An antibody against this site on the target, a transporter (possibly just one domain of it), had to suit a mixed surface: helices bearing acidic, basic and aromatic side chains close together, beside a loop rich in hydrogen-bonding groups. Covering such groups costs them their water, so a binder must offer partners in return.

Target sequence: MAINMTQTNNPLHGITLEKLLTELVEHYGWEELGYRINIRCFNQDPSIKSSLKFLRKTEWARTKVEELYIRTKK

Starting antibody Fv: VH: EVQLVQSGAEVKKPGASVKVSCKASGYTFTDYNMHWVRQAPGQGLEWIGGINLRRDKTYYRRKFQGRVTMTADTSTSTVYMELSSLRSEDTAVYYCARTGDLEIGPGNILAYWGQGTLVTVSS VL: DVQVTQSPSSLSASVGDRVTITCRSSQSISDLKFPPYYSWYLHKPGKAPQLLIYDDTRRESGVPDRFSGSGSGTDFTLTISSLQPEDFATYYCLQALSMTLTFGQGTKVEIK

Co-folded model of the target and the binder:
Amino acid sequence: MAINMTQTNNPLHGITLEKLLTELVEHYGWEELGYRINIRCFNQDPSIKSSLKFLRKTEWARTKVEELYIRTKK
Amino acid sequence: EVQLVQSGAEVKKPGASVKVSCKASGYTFTDYNMHWVRQAPGQGLEWIGGINLRRDKTYYRRKFQGRVTMTADTSTSTVYMELSSLRSEDTAVYYCARTGDLEIGPGNILAYWGQGTLVTVSS
Amino acid sequence: DVQVTQSPSSLSASVGDRVTITCRSSQSISDLKFPPYYSWYLHKPGKAPQLLIYDDTRRESGVPDRFSGSGSGTDFTLTISSLQPEDFATYYCLQALSMTLTFGQGTKVEIK
Repeated sequence: MAINMTQTNNPLHGITLEKLLTELVEHYGWEELGYRINIRCFNQDPSIKSSLKFLRKTEWARTKVEELYIRTKK
Repeated sequence: EVQLVQSGAEVKKPGASVKVSCKASGYTFTDYNMHWVRQAPGQGLEWIGGINLRRDKTYYRRKFQGRVTMTADTSTSTVYMELSSLRSEDTAVYYCARTGDLEIGPGNILAYWGQGTLVTVSS
Repeated sequence: DVQVTQSPSSLSASVGDRVTITCRSSQSISDLKFPPYYSWYLHKPGKAPQLLIYDDTRRESGVPDRFSGSGSGTDFTLTISSLQPEDFATYYCLQALSMTLTFGQGTKVEIK
């Protein structure tokens, strides 16, 4: 499920979760991001800080966010 | 166990309105989006609209804008779809459908379906 | 509004045949601000539709492995590798773009 961040052919290589999430929020906005990944922290009082807190402790949610990032950069 | 139970069949005259209910159970009602889809006789599936329960916001297919209203009652875990100014071409089976589980599915796929409600519009 | 076209509209096949159904969006990839997701549904008369494939290629739990999804961009394919008697049904693709959902017109699969 989770992408190995250290693989050189991995599109997530060298990007922090914070930068990855920041780029997604800039691209989609919170509303669209919340449609695609319907978790509370993207839909109710969303912020980078609160979302990072949730994503760091919730592996399945982090995986969905990373997959969306890869899909978005294609 | 996720269940979506819809109200019973309706017979209406042109110009009337119909309100179909969809009672949800087996999950946290406000965690998932709910959509409405219909199928007229001899036709394919047609998306009508949906409600984002976390944001309490509705989205309608353009052709239904102005005739459809989707609402929810969180105290009864029930979503409603009201379609007004009915015409004979609105005769269809109407389905509610919930989006997929947060952990494994994307947010706007239709993983769980109600049993369908036949709405017949005739003079 | 977006048009999503399935091909073919209907087909007849024998048990054991490989069946392929395609789904094409009228949108250009360059016109999409956000990437869409595709899913596939099976629908039999008198039954609610059933999700088969989601997120373009992923099989829903309990769906036999003879069903697979593939594709990219605006062209997506559902494949049934060895058609079974219970597989006669109408199949629909669904494009999800934000909260906007668009069904293809359907493909009726009849077993000879």

All structures and outcomes here were computed by prediction, and no binding was measured. Binder residues carry the label VH or VL, while unlabelled residues belong to the target. Numbering runs sequentially along each chain.

The first mutant combined VH Glu103→Asp, VL Asp56→Glu and VL Arg58→Trp. The old residues, respectively, lay against Trp60 and formed salt bridges with Arg71 and Glu67. Predicted affinity fell, and the starting design remained the incumbent, the best design so far. VH Asp103 touched Ile39 and Trp60 and made a backbone-to-backbone hydrogen bond with Asn38. VL Glu56 kept the Arg71 bridge, but VL Trp58 only grazed Lys64. Losing the Glu67 bridge may have mattered, though no swap was isolated.

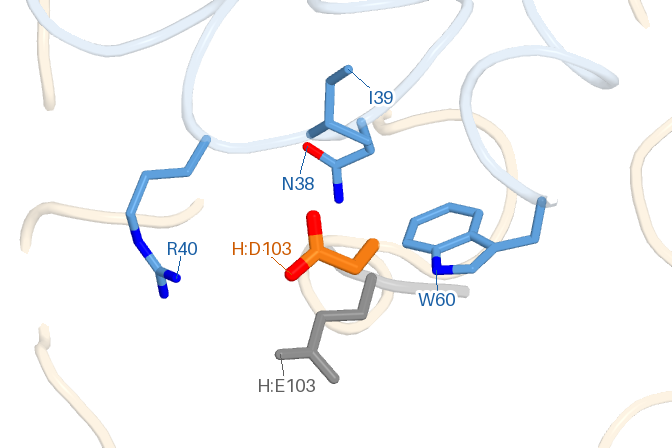
VH Glu103→Asp near Asn38, Ile39 and Trp60, with the old binder overlaid on the new pose; the old side chain is gray, the new one orange and target residues blue. Throughout, dashed lines are the polar contacts of just the one model drawn; only those that persist from model to model count as bonds in the text.

VH Arg55→Lys replaced an arginine that rested on Glu31 and hydrogen-bonded to Asn43 and the backbone of Trp30 and Phe42. The mutant was predicted to bind more weakly. Lysine formed a salt bridge with Glu31 but made none of those hydrogen bonds. Positive charge alone seemed insufficient, probably because arginine's broad guanidinium group can reach several acceptors at once.

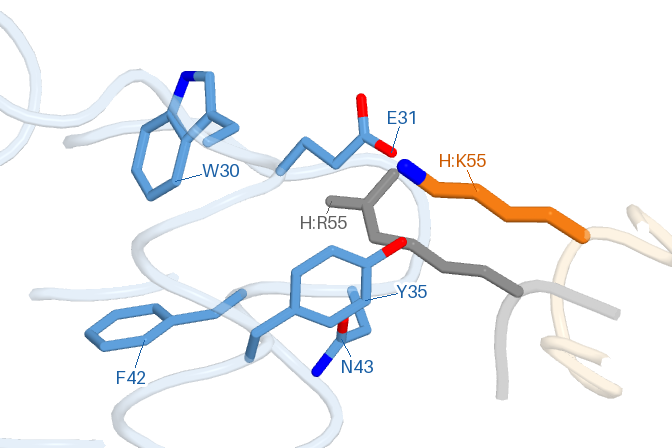
VH Arg55→Lys among Trp30, Glu31, Phe42 and Asn43.

Next came VH Arg54→Leu with VH Asn108→Phe. The arginine had hydrogen-bonded to Asn38 and lain across Asn38, Ile39, Arg40 and Asn43, while the asparagine hardly reached Tyr35. Predicted affinity rose, making this mutant the incumbent. VH Leu54 covered the same loop residues and added a backbone hydrogen bond to Gln44, and VH Phe108 settled against Tyr35 and Arg36. Removing a positive charge beside Arg40 could have helped, as could the added packing against the helix.

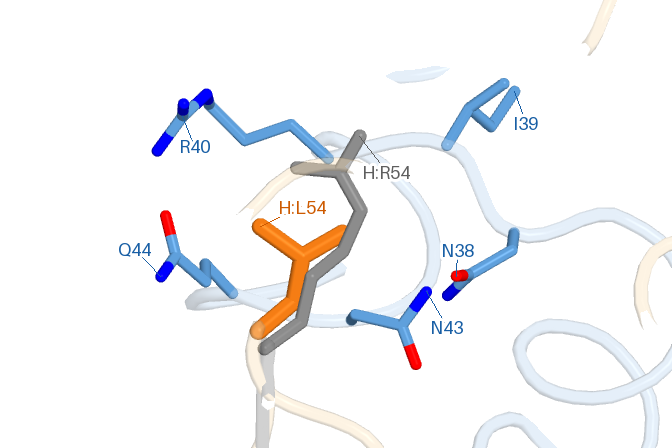
VH Arg54→Leu beside Asn38, Ile39, Arg40, Asn43 and Gln44.

On that background, VH Arg55→Tyr and VL Leu101→Val changed the arginine bonded to Trp30, Phe42 and Asn43 and a leucine that brushed Tyr35. The pair was predicted to destabilize the complex greatly. Tyrosine leaned on Asn43 and Gln44 without the former hydrogen bonds, and valine made no lasting contact. The salt bridge from VH Asp31 to Arg40 also disappeared, suggesting a disturbance that spread beyond the swapped positions.

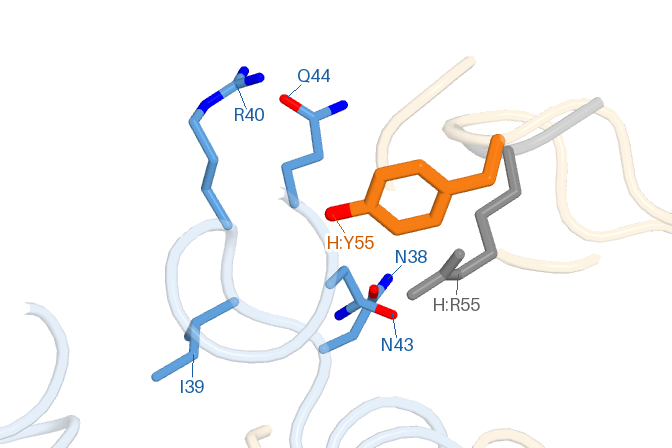
VH Arg55→Tyr near Arg40, Asn43 and Gln44, with the old binder overlaid on the new pose.

VH Arg55→Thr put a short polar side chain in place of the same hydrogen-bonding arginine. This mutant was expected to be a weaker binder than the incumbent. Threonine touched only Asn43, presumably being too short to reach the backbone of Trp30 and Phe42. New hydrogen bonds elsewhere, to Tyr35 and Lys64, apparently did not compensate.

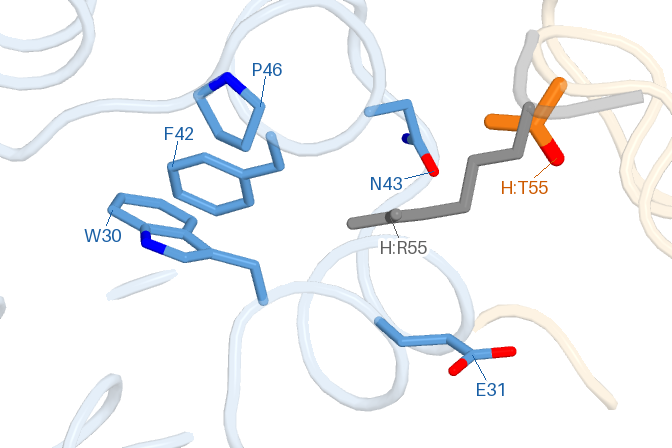
VH Arg55→Thr with Trp30, Glu31, Phe42 and Asn43.

VH Asn52→Phe, VH Arg55→Tyr and VL Ser98→Asp were then made together. The asparagine had hydrogen-bonded to Asn43, the arginine had held its usual partners, and the serine had skimmed Glu32, Tyr35 and Arg36. Predicted affinity fell steeply. The binder could not be placed reliably on the target, so there were no trustworthy new contacts to explain the fall.

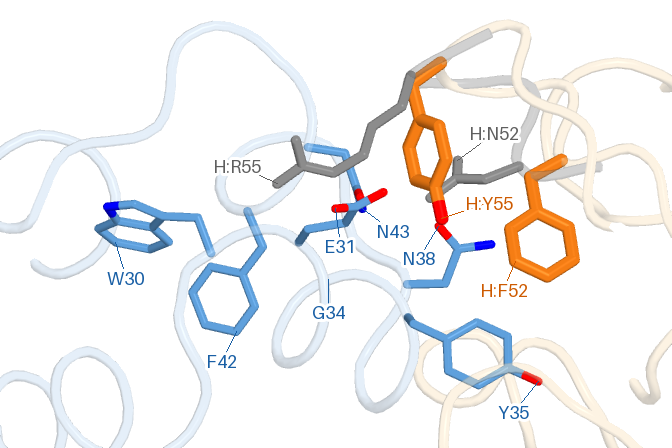
VH Arg55→Tyr and VH Asn52→Phe, shown with Trp30, Asn38, Phe42 and Asn43.

VH Phe108→Leu exchanged the ring lying on Tyr35 and Arg36 for a branched aliphatic side chain. Predicted affinity was essentially unchanged, and the incumbent kept its phenylalanine. Leucine met the same target residues, which suggested that this contact did not require an aromatic ring.

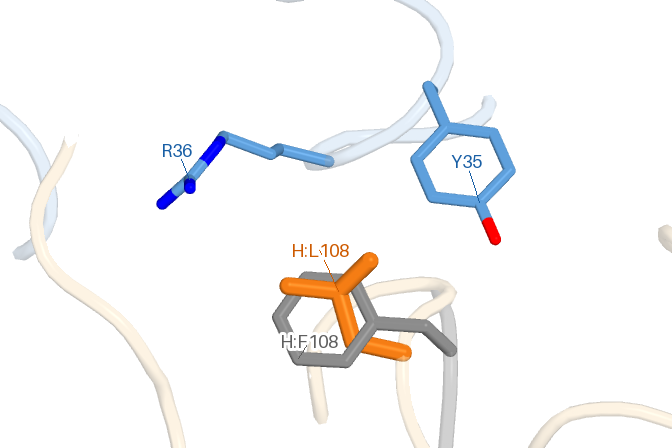
VH Phe108→Leu next to Tyr35 and Arg36.

In the light chain, VL Met99→His was paired with VL Thr100→Leu. Methionine had contacted Glu31, Glu32 and Tyr35, whereas threonine had no consistent partner. The mutant was predicted to bind about as tightly as the incumbent and was not kept. Histidine stayed against Tyr35, bonded to it through the backbone and hydrogen-bonded to Glu32, while VL Leu100 remained out of contact. The polar gains may have roughly offset the lost packing.

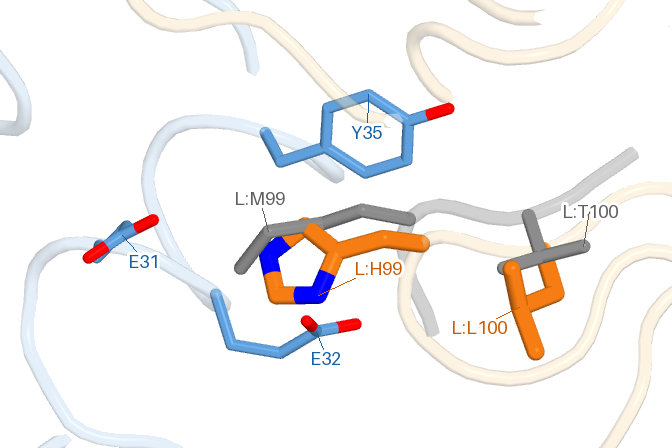
VL Met99→His and VL Thr100→Leu, shown with Glu31, Glu32 and Tyr35.

VH Asn52→Gln added a methylene to a side chain whose amide hydrogen-bonded to Asn43. The swap was predicted to stabilize the complex and joined the incumbent. Glutamine retained Asn43 and also bonded to Asn38 and the backbone of Gly34. The extra reach probably let the same amide chemistry satisfy more of the target's polar groups.

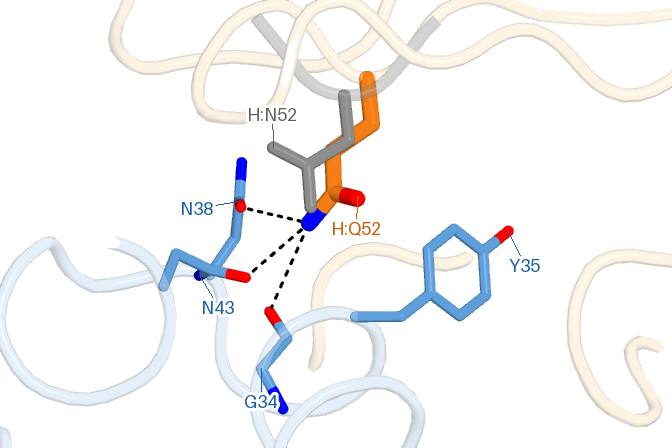
VH Asn52→Gln among Gly34, Tyr35, Asn38 and Asn43.

VH Leu54→Asp placed a carboxylate where leucine had covered Asn38, Ile39, Arg40 and Asn43. The mutant was predicted to bind far more weakly. Aspartate engaged only Asn43, forming no salt bridge with Arg40, and VH Gln52 lost its bonds to Gly34 and Asn38. Taken with the earlier arginine, this suggested that nonpolar coverage suited the spot better than either charge.

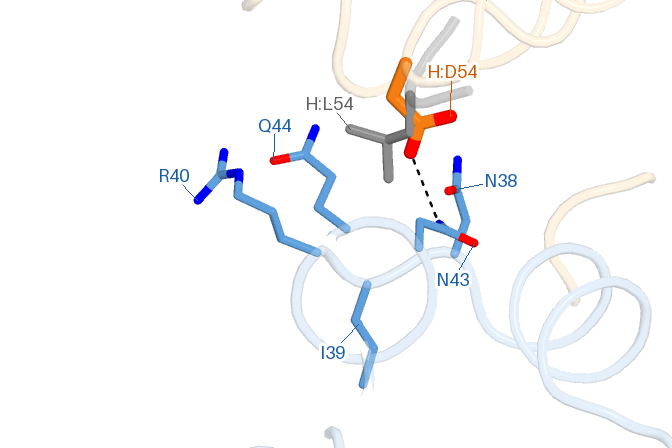
VH Leu54→Asp beside Asn38, Ile39, Arg40 and Asn43.

Another mutant carried VH Glu103→Arg, VH Phe108→Leu and VL Met99→Lys. In the incumbent, the glutamate lay on Trp60, the phenylalanine on Tyr35 and Arg36, and the methionine on Tyr35. The result was expected to be a stronger binder, and all three swaps were carried forward. VH Arg103 and VH Leu108 kept their predecessors' partners, while VL Lys99 lay along Glu31 and Tyr35 and formed a salt bridge with Glu32. VH Leu102 also gained contact with Ile37 and Lys64. A positive charge at the acidic patch was a plausible contributor, but its effect could not be separated from the others.

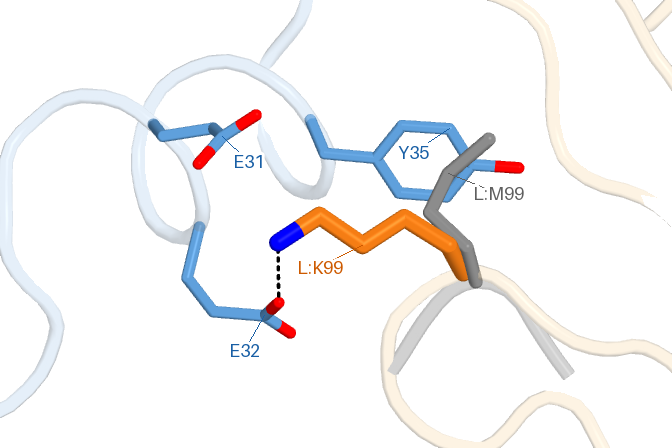
VL Met99→Lys with Glu31, Glu32 and Tyr35.

VH Leu102→Trp and VL Pro36→Glu followed. The leucine had nestled among Ile37, Asn38, Trp60 and Lys64, and the proline's backbone had hydrogen-bonded to Arg71. Together the swaps were predicted to destabilize the complex. VL Glu36 preserved the backbone bond, but tryptophan touched only Asn38 and Trp60. The rigid indole may have fitted this surface less well than leucine, although losing proline could also have loosened its loop.

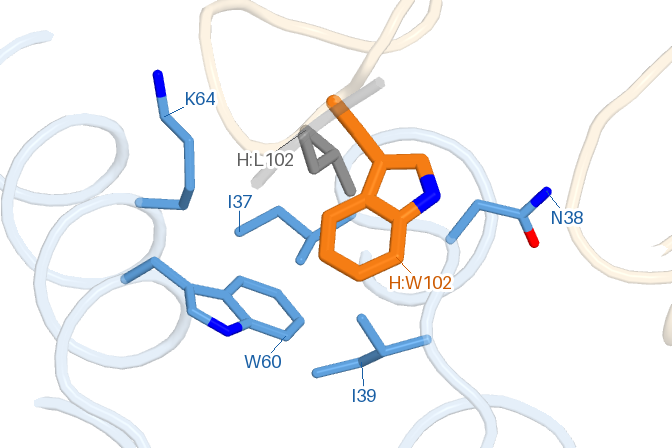
VH Leu102→Trp among Ile37, Asn38, Trp60 and Lys64.

VH Gln52→Asn and VH Arg103→Glu restored starting residues, alongside VH Pro106→Ser. Glutamine had engaged Gly34, Tyr35, Asn38 and Asn43, arginine had rested on Trp60, and proline had just reached Lys64. Predicted affinity fell. Asparagine still bonded to Asn38 and Asn43 but lost Gly34 and Tyr35; glutamate stayed on Trp60, and serine made a backbone hydrogen bond to Lys64. The shorter amide was a likely contributor, given the earlier single swap at that position.

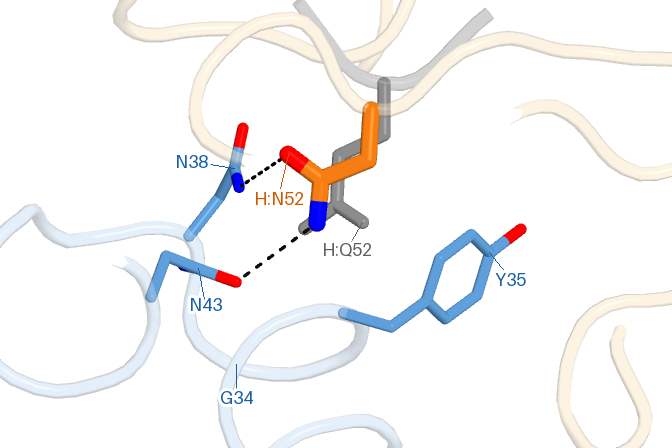
VH Gln52→Asn near Gly34, Tyr35, Asn38 and Asn43.

VH Thr30→Asp altered a residue that hydrogen-bonded to Arg40. The predicted stability of the complex hardly moved, so the incumbent stood. Aspartate made only glancing contact with Arg40 despite its opposite charge, and the original hydrogen bond seemed to matter little.

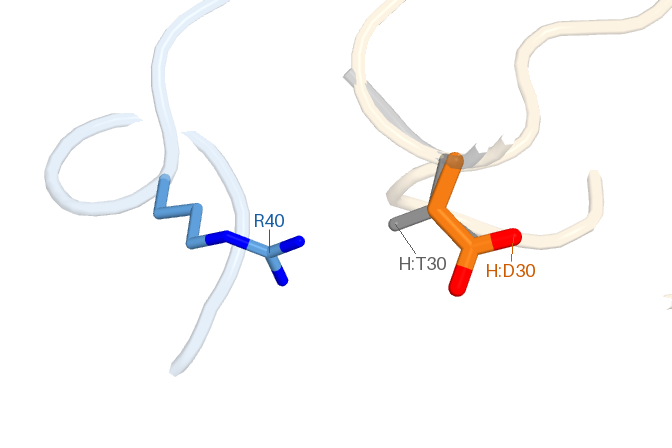
VH Thr30→Asp beside Arg40.

VH Leu102→Trp was also combined with VH Arg103→Leu. Both old residues had touched Trp60, with the leucine reaching Ile37, Asn38 and Lys64 as well. This mutant was predicted to bind more weakly. Both new side chains met Trp60, but tryptophan gave up the other packing and gained only a backbone hydrogen bond to Lys64. Loss of contact with Ile37 was common to both mutants bearing VH Trp102, pointing to a poor fit, though that swap was never made alone.

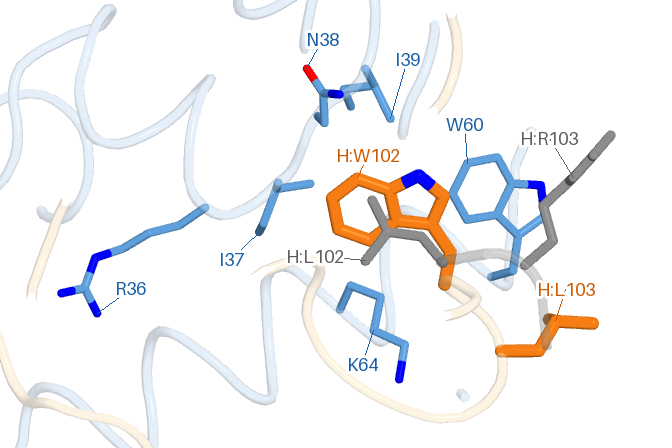
VH Leu102→Trp and VH Arg103→Leu near Ile37, Asn38, Trp60 and Lys64.

The best design overall therefore carried VH Asn52→Gln, VH Arg54→Leu, VH Glu103→Arg, VH Asn108→Leu and VL Met99→Lys. It was predicted to bind far more tightly than the start, with a confidently modelled interface.

Final design: VH: EVQLVQSGAEVKKPGASVKVSCKASGYTFTDYNMHWVRQAPGQGLEWIGGIQLLRDKTYYRRKFQGRVTMTADTSTSTVYMELSSLRSEDTAVYYCARTGDLRIGPGLILAYWGQGTLVTVSS VL: DVQVTQSPSSLSASVGDRVTITCRSSQSISDLKFPPYYSWYLHKPGKAPQLLIYDDTRRESGVPDRFSGSGSGTDFTLTISSLQPEDFATYYCLQALSKTLTFGQGTKVEIK

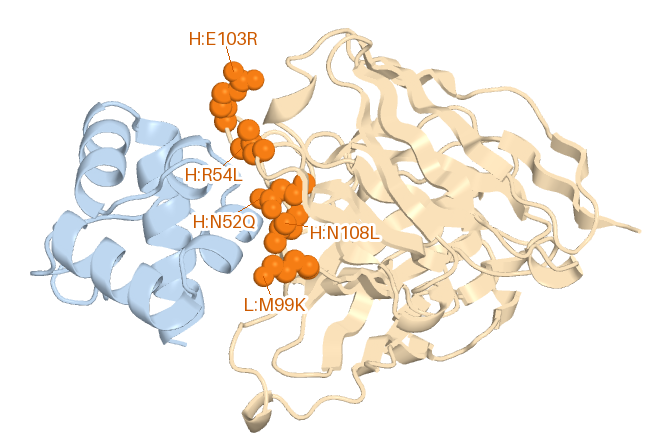
The whole final complex, with the target pale blue, the binder pale orange and side chains that differ from the start as orange spheres.

The predictions favored a binder that held the target's Asn38 to Gln44 loop and the adjoining helix with a long amide at VH 52, a nonpolar leucine at VH 54 and an arginine at VH 55 bonded to the target backbone. They also favored leucine at VH 102, between Ile37 and Trp60, and accepted leucine or phenylalanine at VH 108 against Tyr35 and Arg36. Lysine at VL 99, facing Glu32, and arginine at VH 103 were supported only in combination. Salt bridges from VH Asp31 to Arg40, VL Asp56 to Arg71 and VL Arg58 to Glu67 were present in both the starting and final designs. The predictions argued against replacing VH Arg55, even with lysine, against aspartate at VH 54 and, less directly, against tryptophan at VH 102.